# Nanobody recognition of an Arm DNA-binding domain-containing protein

The target is an Arm DNA-binding domain-containing protein from Gammaproteobacteria, and the sequence used here may represent only one domain of it. The site is built largely from helices and loops, where aliphatic and aromatic side chains lie among polar and charged ones. The binder is a nanobody of 118 residues.

Target sequence: MQKSFRFTNSSIKALPANTDTKSTELEVSDTEVIGLKCLSGRTGNKRFLLRYTFHGTKKSISIGRFPEIDVGTARQIARRHKEAIALGNDPKAERDNYRAMPTLSEFFHLTYVPFIKRHKKS

Starting nanobody: QWQLVESGGGLVQAGGSLRLSCTASGFTSSIWLIGWYRQTAGNEREWVAFIWSGGSISYADSVKGRFTISRDNAKNTVYLQMNSLKPEDTAVYYCATWSRGDSYSLSWGQGTPVTVSS

Structure prediction before any mutation:
């Protein structure tokens, strides 16, 4: 079986259950987003994760289960994690990720557009 | 109780336009993204457009140049402006948010159907 290919929703849906008695999951790699993996279990349940290296240590972070998380979403999440890694942040460190993410209210008052003509008053 | 409420779906002729709305409320956890997905019969839901917590925007290739995602901060609302609609855009459109608690979780609205007739 080809273990590295460009993921599509159809190809991930068709990914077979793991029949290898030496491992719990069949792992395949996306060629579009390096480090993005899909793991297929004994029953054909499928999940995405990102494998990465941070300060010389190999790590992984879970993204979500297919089909709740489609390939497009998995890629966007993986790219977001890779951006954090490039800035020197470990996405697996839950405290750092939590502090960097806005509340619902803060989401609608994001600082990326600081010169929006209309600002909400506090 | 959190809520995601979509509206604005309907029947439109090819070449026409629709604007979908999604109002988010009641989330107590951190929000990483709010965006739109769509689902055709017999297929998985697929992403359409996201606004990320930092303000960046991502579009699926099939809609780039035709759809625009935006937000109205006064109303806690995210919009999807759909122009130059094609029959293949026919789907149920879902608003979704990816929020963070102890683990990442994806929350969905009820969906708003869009039918584009030829």

All structures and binding effects described here are computed, not measured. Residues are numbered sequentially along each chain, without an antibody numbering scheme.

In the starting complex, the nanobody's first binding loop, CDR1, lies along the target from Met101 to Phe108. CDR2 meets the helix bearing Thr73, Gln76, Ile77 and Arg80, while CDR3 reaches Ile69, His81 and Glu94. The framework also takes part. Each variant is compared with the template, meaning the best design so far, and every swap is made in the nanobody.

## 1. Trp32Tyr

Swapping Trp32 in CDR1 for tyrosine decreases predicted affinity. The tryptophan rests against the target's Ile77, Arg80, His81 and Met101, spanning a helix and a loop. A smaller ring may cover this surface less well, but the variant cannot be placed reliably, so its contacts are unknown. The starting design remains the template.

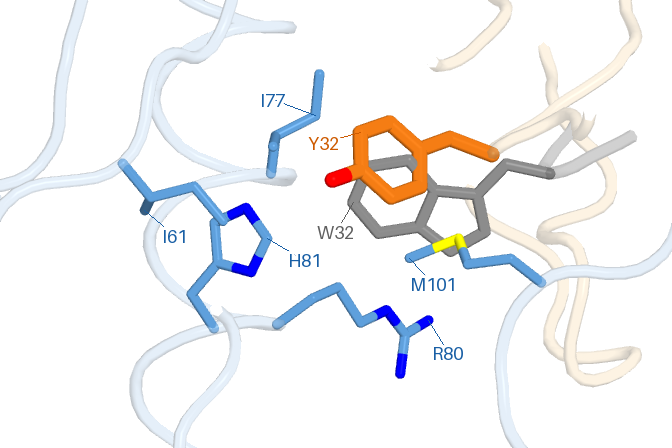
Trp32Tyr is shown with the old side chain in gray, the new one in orange and target residues, including Ile77, Arg80, His81 and Met101, in blue. These views use one predicted model apiece and draw its polar contacts as dashes; the description keeps to bonds found in a majority of the models.

## 2. Ser105Arg

Ser105Arg, in CDR3, leaves predicted affinity essentially unchanged. The serine has no consistent partner, and the arginine only grazes the target's Glu68, forming no salt bridge despite their opposite charges. Nanobody Arg100 also loses its contact with target Tyr98. The swap is not kept.

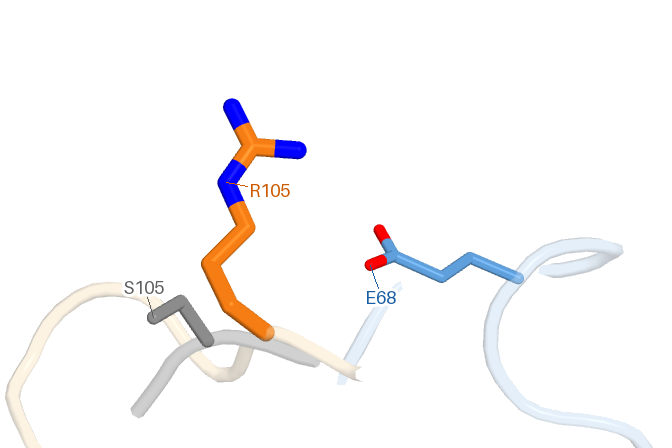
Ser105Arg is shown with target Glu68.

## 3. Gly54Asp

With Gly54Asp in CDR2, the nanobody is predicted to bind more tightly. Glycine, which has no side chain, makes only glancing contact with the target's Arg80 and Tyr112. Aspartate supplies a carboxylate that forms a salt bridge with Arg80. This pairing probably outweighs the changes at nanobody Arg100, which leaves target Tyr98 and approaches the like charge of Arg95. The variant becomes the template.

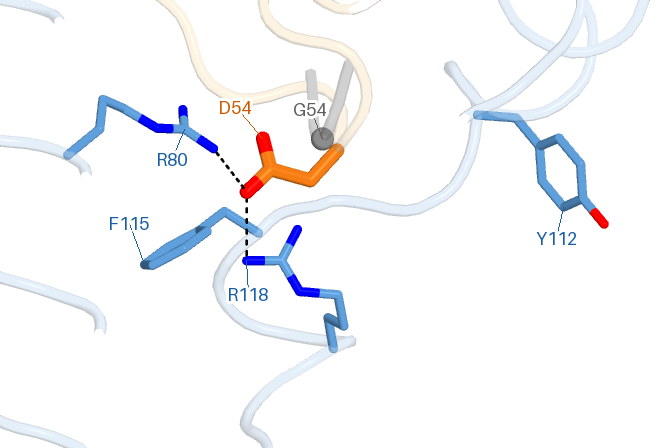
Gly54Asp is shown with target Arg80, Tyr112, Phe115 and Arg118.

## 4. Ser105Arg with Asp54 present

On the new template, Ser105Arg is expected neither to help nor to hurt. Neither side chain holds a steady contact with the target, which suggests that a positive charge here has little to engage. Serine stays.

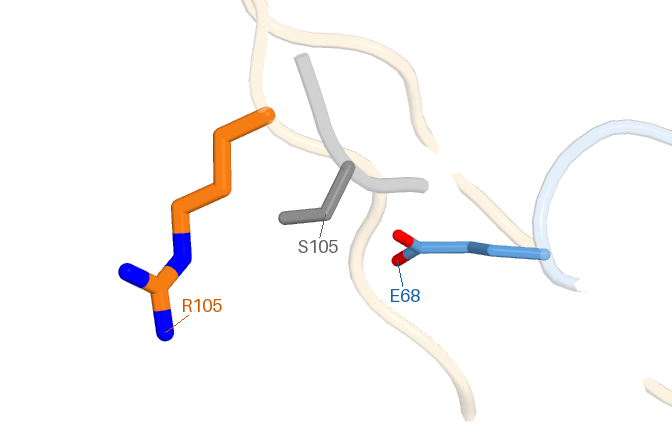
Ser105Arg is drawn alongside target Glu68.

## 5. Ser56Tyr and Tyr104Trp

Combining Ser56Tyr in CDR2 with Tyr104Trp in CDR3 is expected to reduce affinity sharply. At position 56, a hydrogen bond to the target's Arg80 gives way to packing against the same residue. At position 104, the larger ring meets target Met101 instead of Arg95, and nanobody Arg100 loses its packing on both. The missing hydrogen bond and the disturbed CDR3 are both plausible causes, and the pair does not separate them. Neither swap is retained.

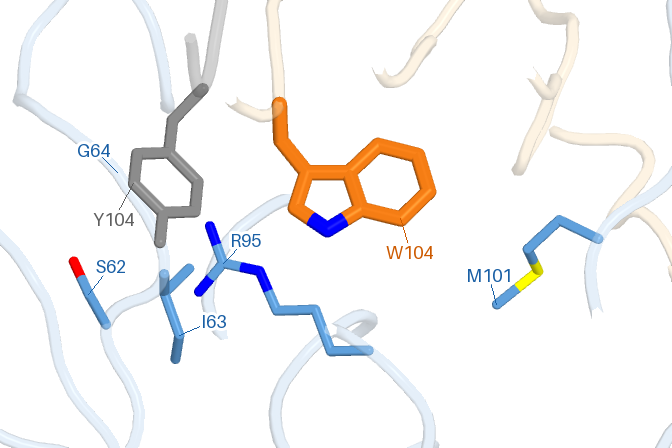
Tyr104Trp is shown with target Ser62, Ile63, Gly64, Arg95 and Met101.

## 6. Asp102Arg

Reversing a CDR3 charge with Asp102Arg makes little difference to predicted affinity. Neither residue engages the target consistently in this setting. Elsewhere, nanobody Glu44 gains packing against target Lys13, and nanobody Asn73 gains a backbone hydrogen bond to target His109, without evident benefit. The template is unchanged.

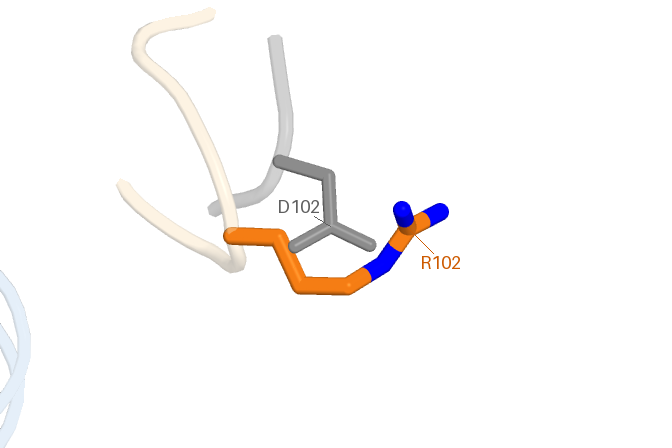
Asp102Arg is shown with the old binder laid onto the new pose and no target residue near enough to draw.

## 7. Arg100Lys

The CDR3 variant Arg100Lys is predicted to bind about as tightly as the template. Arginine lies against the target's Met101 and Arg95, close to the latter's positive charge. Lysine keeps both packing contacts, avoids the close approach of charges and adds target Tyr98, while nanobody Ser53 reaches target Phe107. Either long, basic side chain seems to serve, and arginine is retained.

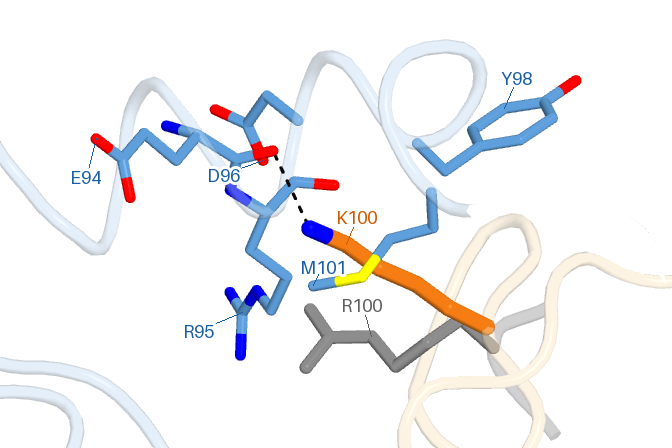
Arg100Lys is shown among target Glu94, Arg95, Asp96, Tyr98 and Met101.

## 8. Ser30Val and Ser56Phe

Predicted affinity decreases when Ser30Val in CDR1 accompanies Ser56Phe in CDR2. In the template, Ser30 hydrogen-bonds to the backbone of target Tyr98, and Ser56 to target Arg80. Valine instead packs against Tyr98, Met101, Pro102 and Thr103, and phenylalanine against Arg80. Other contacts shift too, with nanobody Ile34 leaving target Phe108.

The added nonpolar contact apparently fails to repay the lost hydrogen bonds, although neither swap can be blamed alone. Both serines stay.

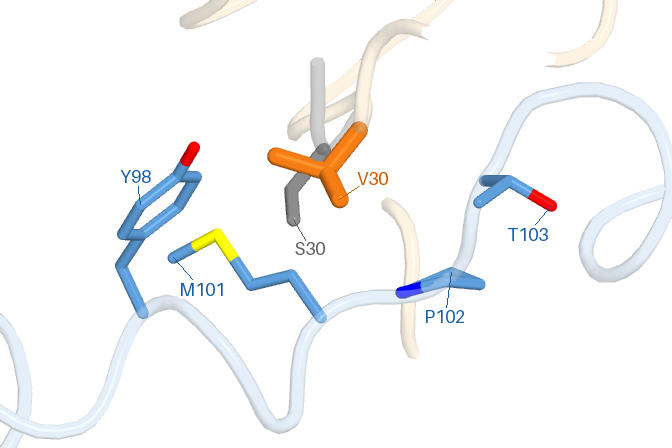
Ser30Val is shown with target Tyr98, Met101, Pro102 and Thr103.

## 9. Trp52Asp

Trp52Asp, in CDR2, is expected to hurt binding severely. The indole ring lies across the target's Gln76, Ile77 and Arg80, a surface that a short, charged side chain is unlikely to cover. Losing that packing may be what costs this template so much, but the variant yields no dependable structure to confirm it. The swap is set aside.

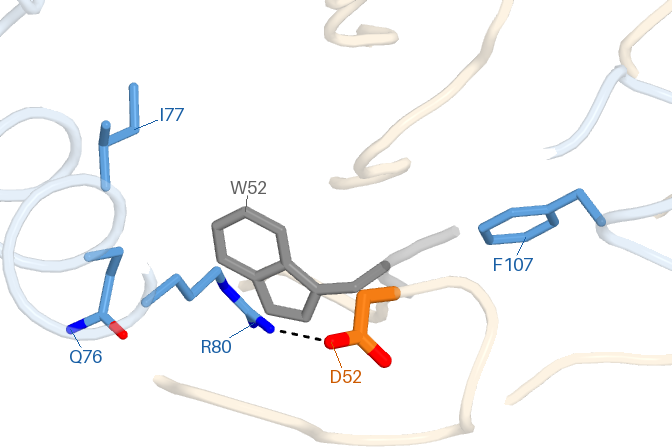
Trp52Asp is shown with target Gln76, Ile77, Arg80 and Phe107.

## 10. Ser58Leu

A nanobody carrying Ser58Leu in CDR2 is predicted to bind far more weakly. The serine only brushes target Gln76 in the template, although the two share a hydrogen bond in the starting complex. So light a contact does not explain the size of the loss. Leucine may be too bulky here, but the variant's placement is too uncertain to tell. The template keeps serine.

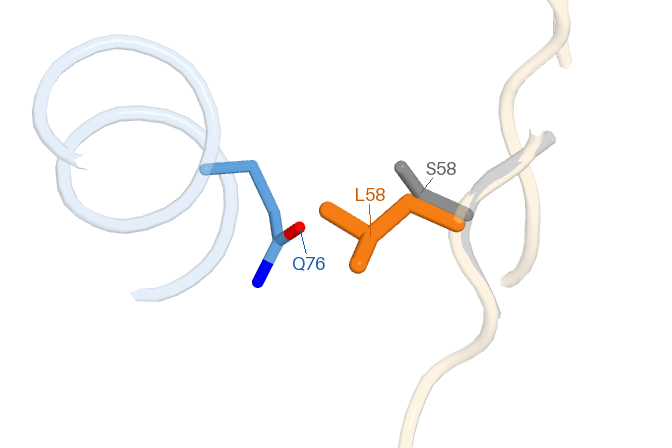
Ser58Leu is shown near target Gln76, with the variant laid onto the earlier design's pose.

## 11. Trp32Leu and Leu33Phe

The adjacent CDR1 swaps Trp32Leu and Leu33Phe together decrease predicted affinity. Leucine at 32 still touches the target's Ile77 and Met101 but no longer reaches His81. Position 33 exchanges a marginal contact with target Phe107 for packing on Thr73, and nanobody Ile34 loses target Phe108. Reduced coverage at position 32 would agree with variant 1, though the second swap may contribute. Neither is carried forward.

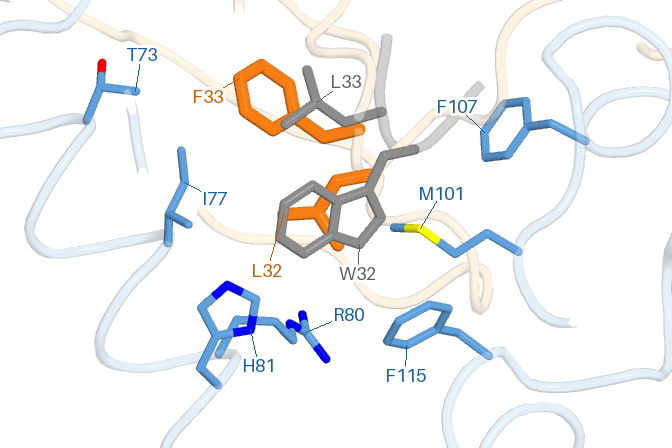
Trp32Leu and Leu33Phe are shown with target residues including Thr73, Ile77, His81, Met101 and Phe107.

## 12. Trp32Tyr and Ser105Tyr

Pairing Trp32Tyr in CDR1 with Ser105Tyr in CDR3 is expected to reduce affinity. Tyrosine at 32 retains target Met101 but gives up Ile77 and His81. Position 105 still has no regular partner, while nanobody Tyr104 comes away from target Arg95. Trp32Tyr is the likelier cause, since it is also unfavorable alone in the starting design. The template stands.

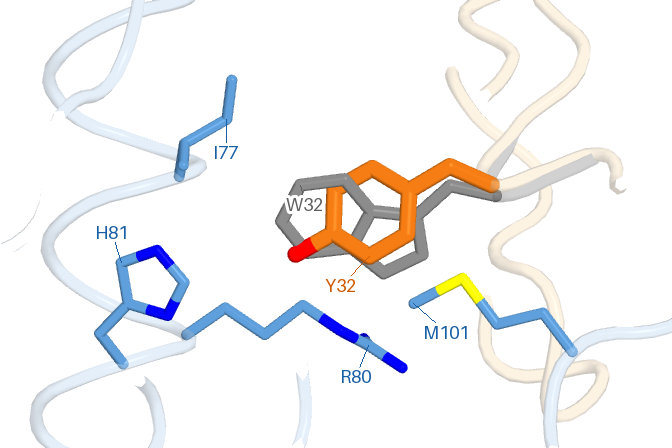
Trp32Tyr is shown with target Ile77, Arg80, His81 and Met101.

## 13. Ile34Val

Predicted affinity holds steady with Ile34Val in CDR1. Isoleucine contacts the target's Phe107 and Phe108, whereas valine, one carbon smaller, reaches only Phe107. Nanobody Ser53 also gains contact with Phe107, and nanobody Arg100 moves clear of the charge on target Arg95. These adjustments may offset the lost packing. Isoleucine is kept.

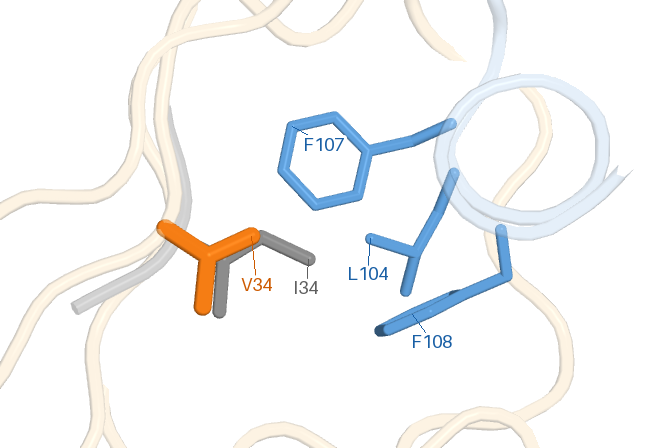
Ile34Val is shown with target Leu104, Phe107 and Phe108.

## 14. Trp52Phe

With Trp52Phe in CDR2, binding is predicted to weaken. Phenylalanine preserves the contact with target Arg80 but not those with Gln76 and Ile77. In addition, nanobody Ile51 leaves target Phe107, and nanobody Ser30 loses its hydrogen bond to the target backbone. The penalty is milder than for aspartate, suggesting that on this template a smaller ring does part of the indole's work. The swap is not adopted.

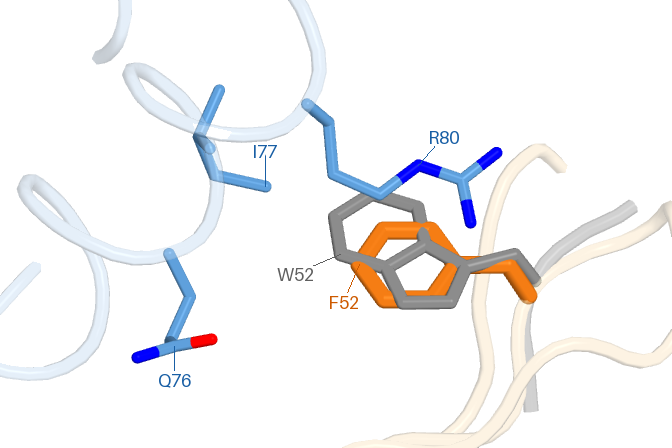
Trp52Phe is shown with target Gln76, Ile77 and Arg80.

## 15. Leu33Tyr and Ile51Trp

Leu33Tyr in CDR1 and Ile51Trp in CDR2 have little joint effect on predicted affinity. Position 33 stays peripheral, skimming the target's Thr73 instead of Phe107, and tryptophan at 51 rests on Phe107 as isoleucine does. Gains and losses elsewhere may cancel: nanobody Trp32 and Arg71 pick up target Arg80 and Phe107, respectively, while nanobody Ile34 and Trp52 release target Phe108 and Ile77. The template stays as it is.

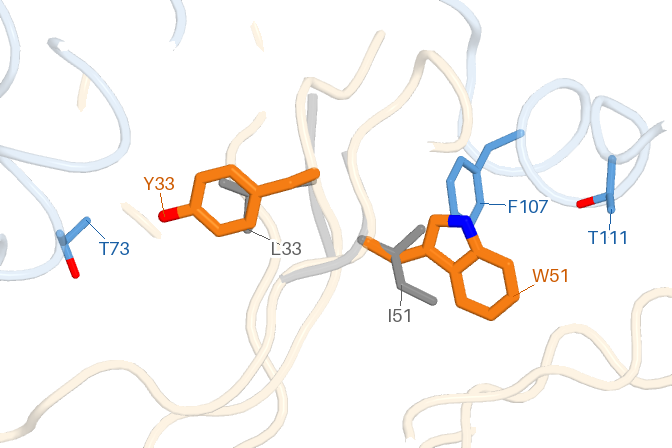
Ile51Trp and Leu33Tyr are shown with target Thr73, Phe107 and Thr111.

## 16. Trp98Leu

Trp98Leu, in CDR3, is expected to enhance affinity. Tryptophan touches the target's Ile63, Ile69 and Ile77, and leucine keeps only Ile77. Other nanobody residues gain packing, however: Tyr104 on target Ile63, Trp32 on Arg80 and Ser53 on Phe107. The like charges of nanobody Arg100 and target Arg95 also separate.

A smaller hydrophobic side chain may let the surrounding interface settle more closely. This variant, carrying Asp54 and Leu98, becomes the template.

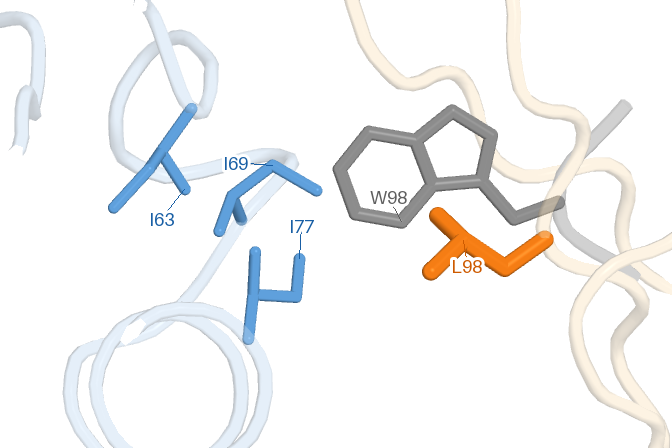
Trp98Leu is shown with target Ile63, Ile69 and Ile77.

## 17. Trp52Asp and Asp102Arg

When Trp52Asp in CDR2 is combined with Asp102Arg in CDR3, predicted affinity increases. Position 52 gives up packing on the target's Gln76 and Arg80 and merely brushes Phe107. Position 102 trades a backbone hydrogen bond to target Arg95 for a salt bridge with Asp96.

The changes spread further. Target Arg80 loses its salt bridge with nanobody Asp54 and gains packing from Leu33, while nanobody Ile51 and Ser53 leave target Phe107 and Pro102, respectively. Framework Asp61 forms a salt bridge with target Arg6, though it also nears the like charge of Glu32.

On the previous template, Trp52Asp alone is very unfavorable and Asp102Arg is neutral. Leu98 may permit an arrangement in which new charge pairs compensate for the missing indole, but no variant separates that possibility from cooperation between the two swaps. Both are kept.

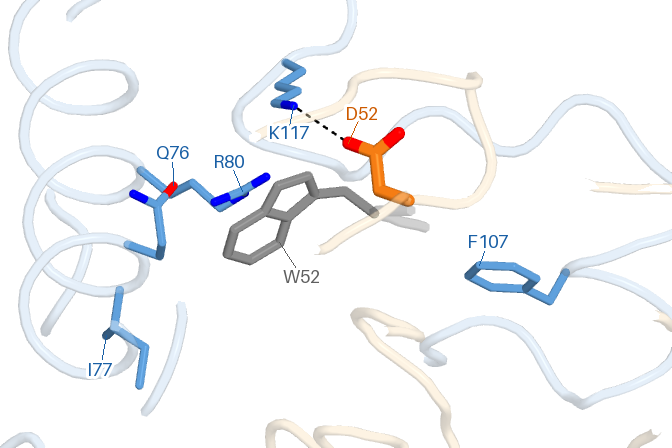
Trp52Asp is shown with target Gln76, Ile77, Arg80, Phe107 and Lys117.

## The resulting design

Variant 17 is the best of the series, carrying Trp52Asp, Gly54Asp, Trp98Leu and Asp102Arg. It is predicted to bind far more tightly than the starting nanobody, and its interface is modelled with moderate confidence.

Final nanobody: QWQLVESGGGLVQAGGSLRLSCTASGFTSSIWLIGWYRQTAGNEREWVAFIDSDGSISYADSVKGRFTISRDNAKNTVYLQMNSLKPEDTAVYYCATLSRGRSYSLSWGQGTPVTVSS

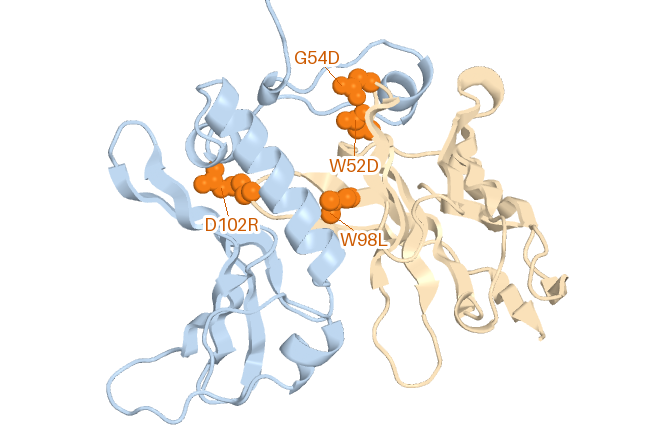
The whole final complex is shown with the target in pale blue, the nanobody in pale orange and the side chains that differ from the start as orange spheres.

## What the target wants from a binder

The predictions favor a hydrophobic CDR1. Tryptophan is preferred at position 32, against target Ile77 and Arg80. Nanobody Phe27, Ile31 and Ile34 cover the target's Leu104, Phe107 and Phe108, with valine tolerated at 34. In CDR3, leucine is favored over tryptophan at 98, beside target Ile77, and either arginine or lysine suits position 100.

Polar contacts surround this packing. Framework Tyr37, Glu44 and Trp47 pair with target Thr73, Lys13 and Asp70 in both the starting and final models, although no swap tests them. New charges are favored where they find partners: Asp54 with target Arg80 while Trp52 is present, and Arg102 with target Asp96 in the final combination.

The predictions argue against smaller side chains at 32 and against leucine in place of the small, polar Ser58. Aromatic residues at 56 are also suspect, though they appear only in paired swaps, and arginine at 105 offers no gain. Position 52 depends on its surroundings: tryptophan is favored over either single replacement, and aspartate is favored only in the company of Leu98 and Arg102.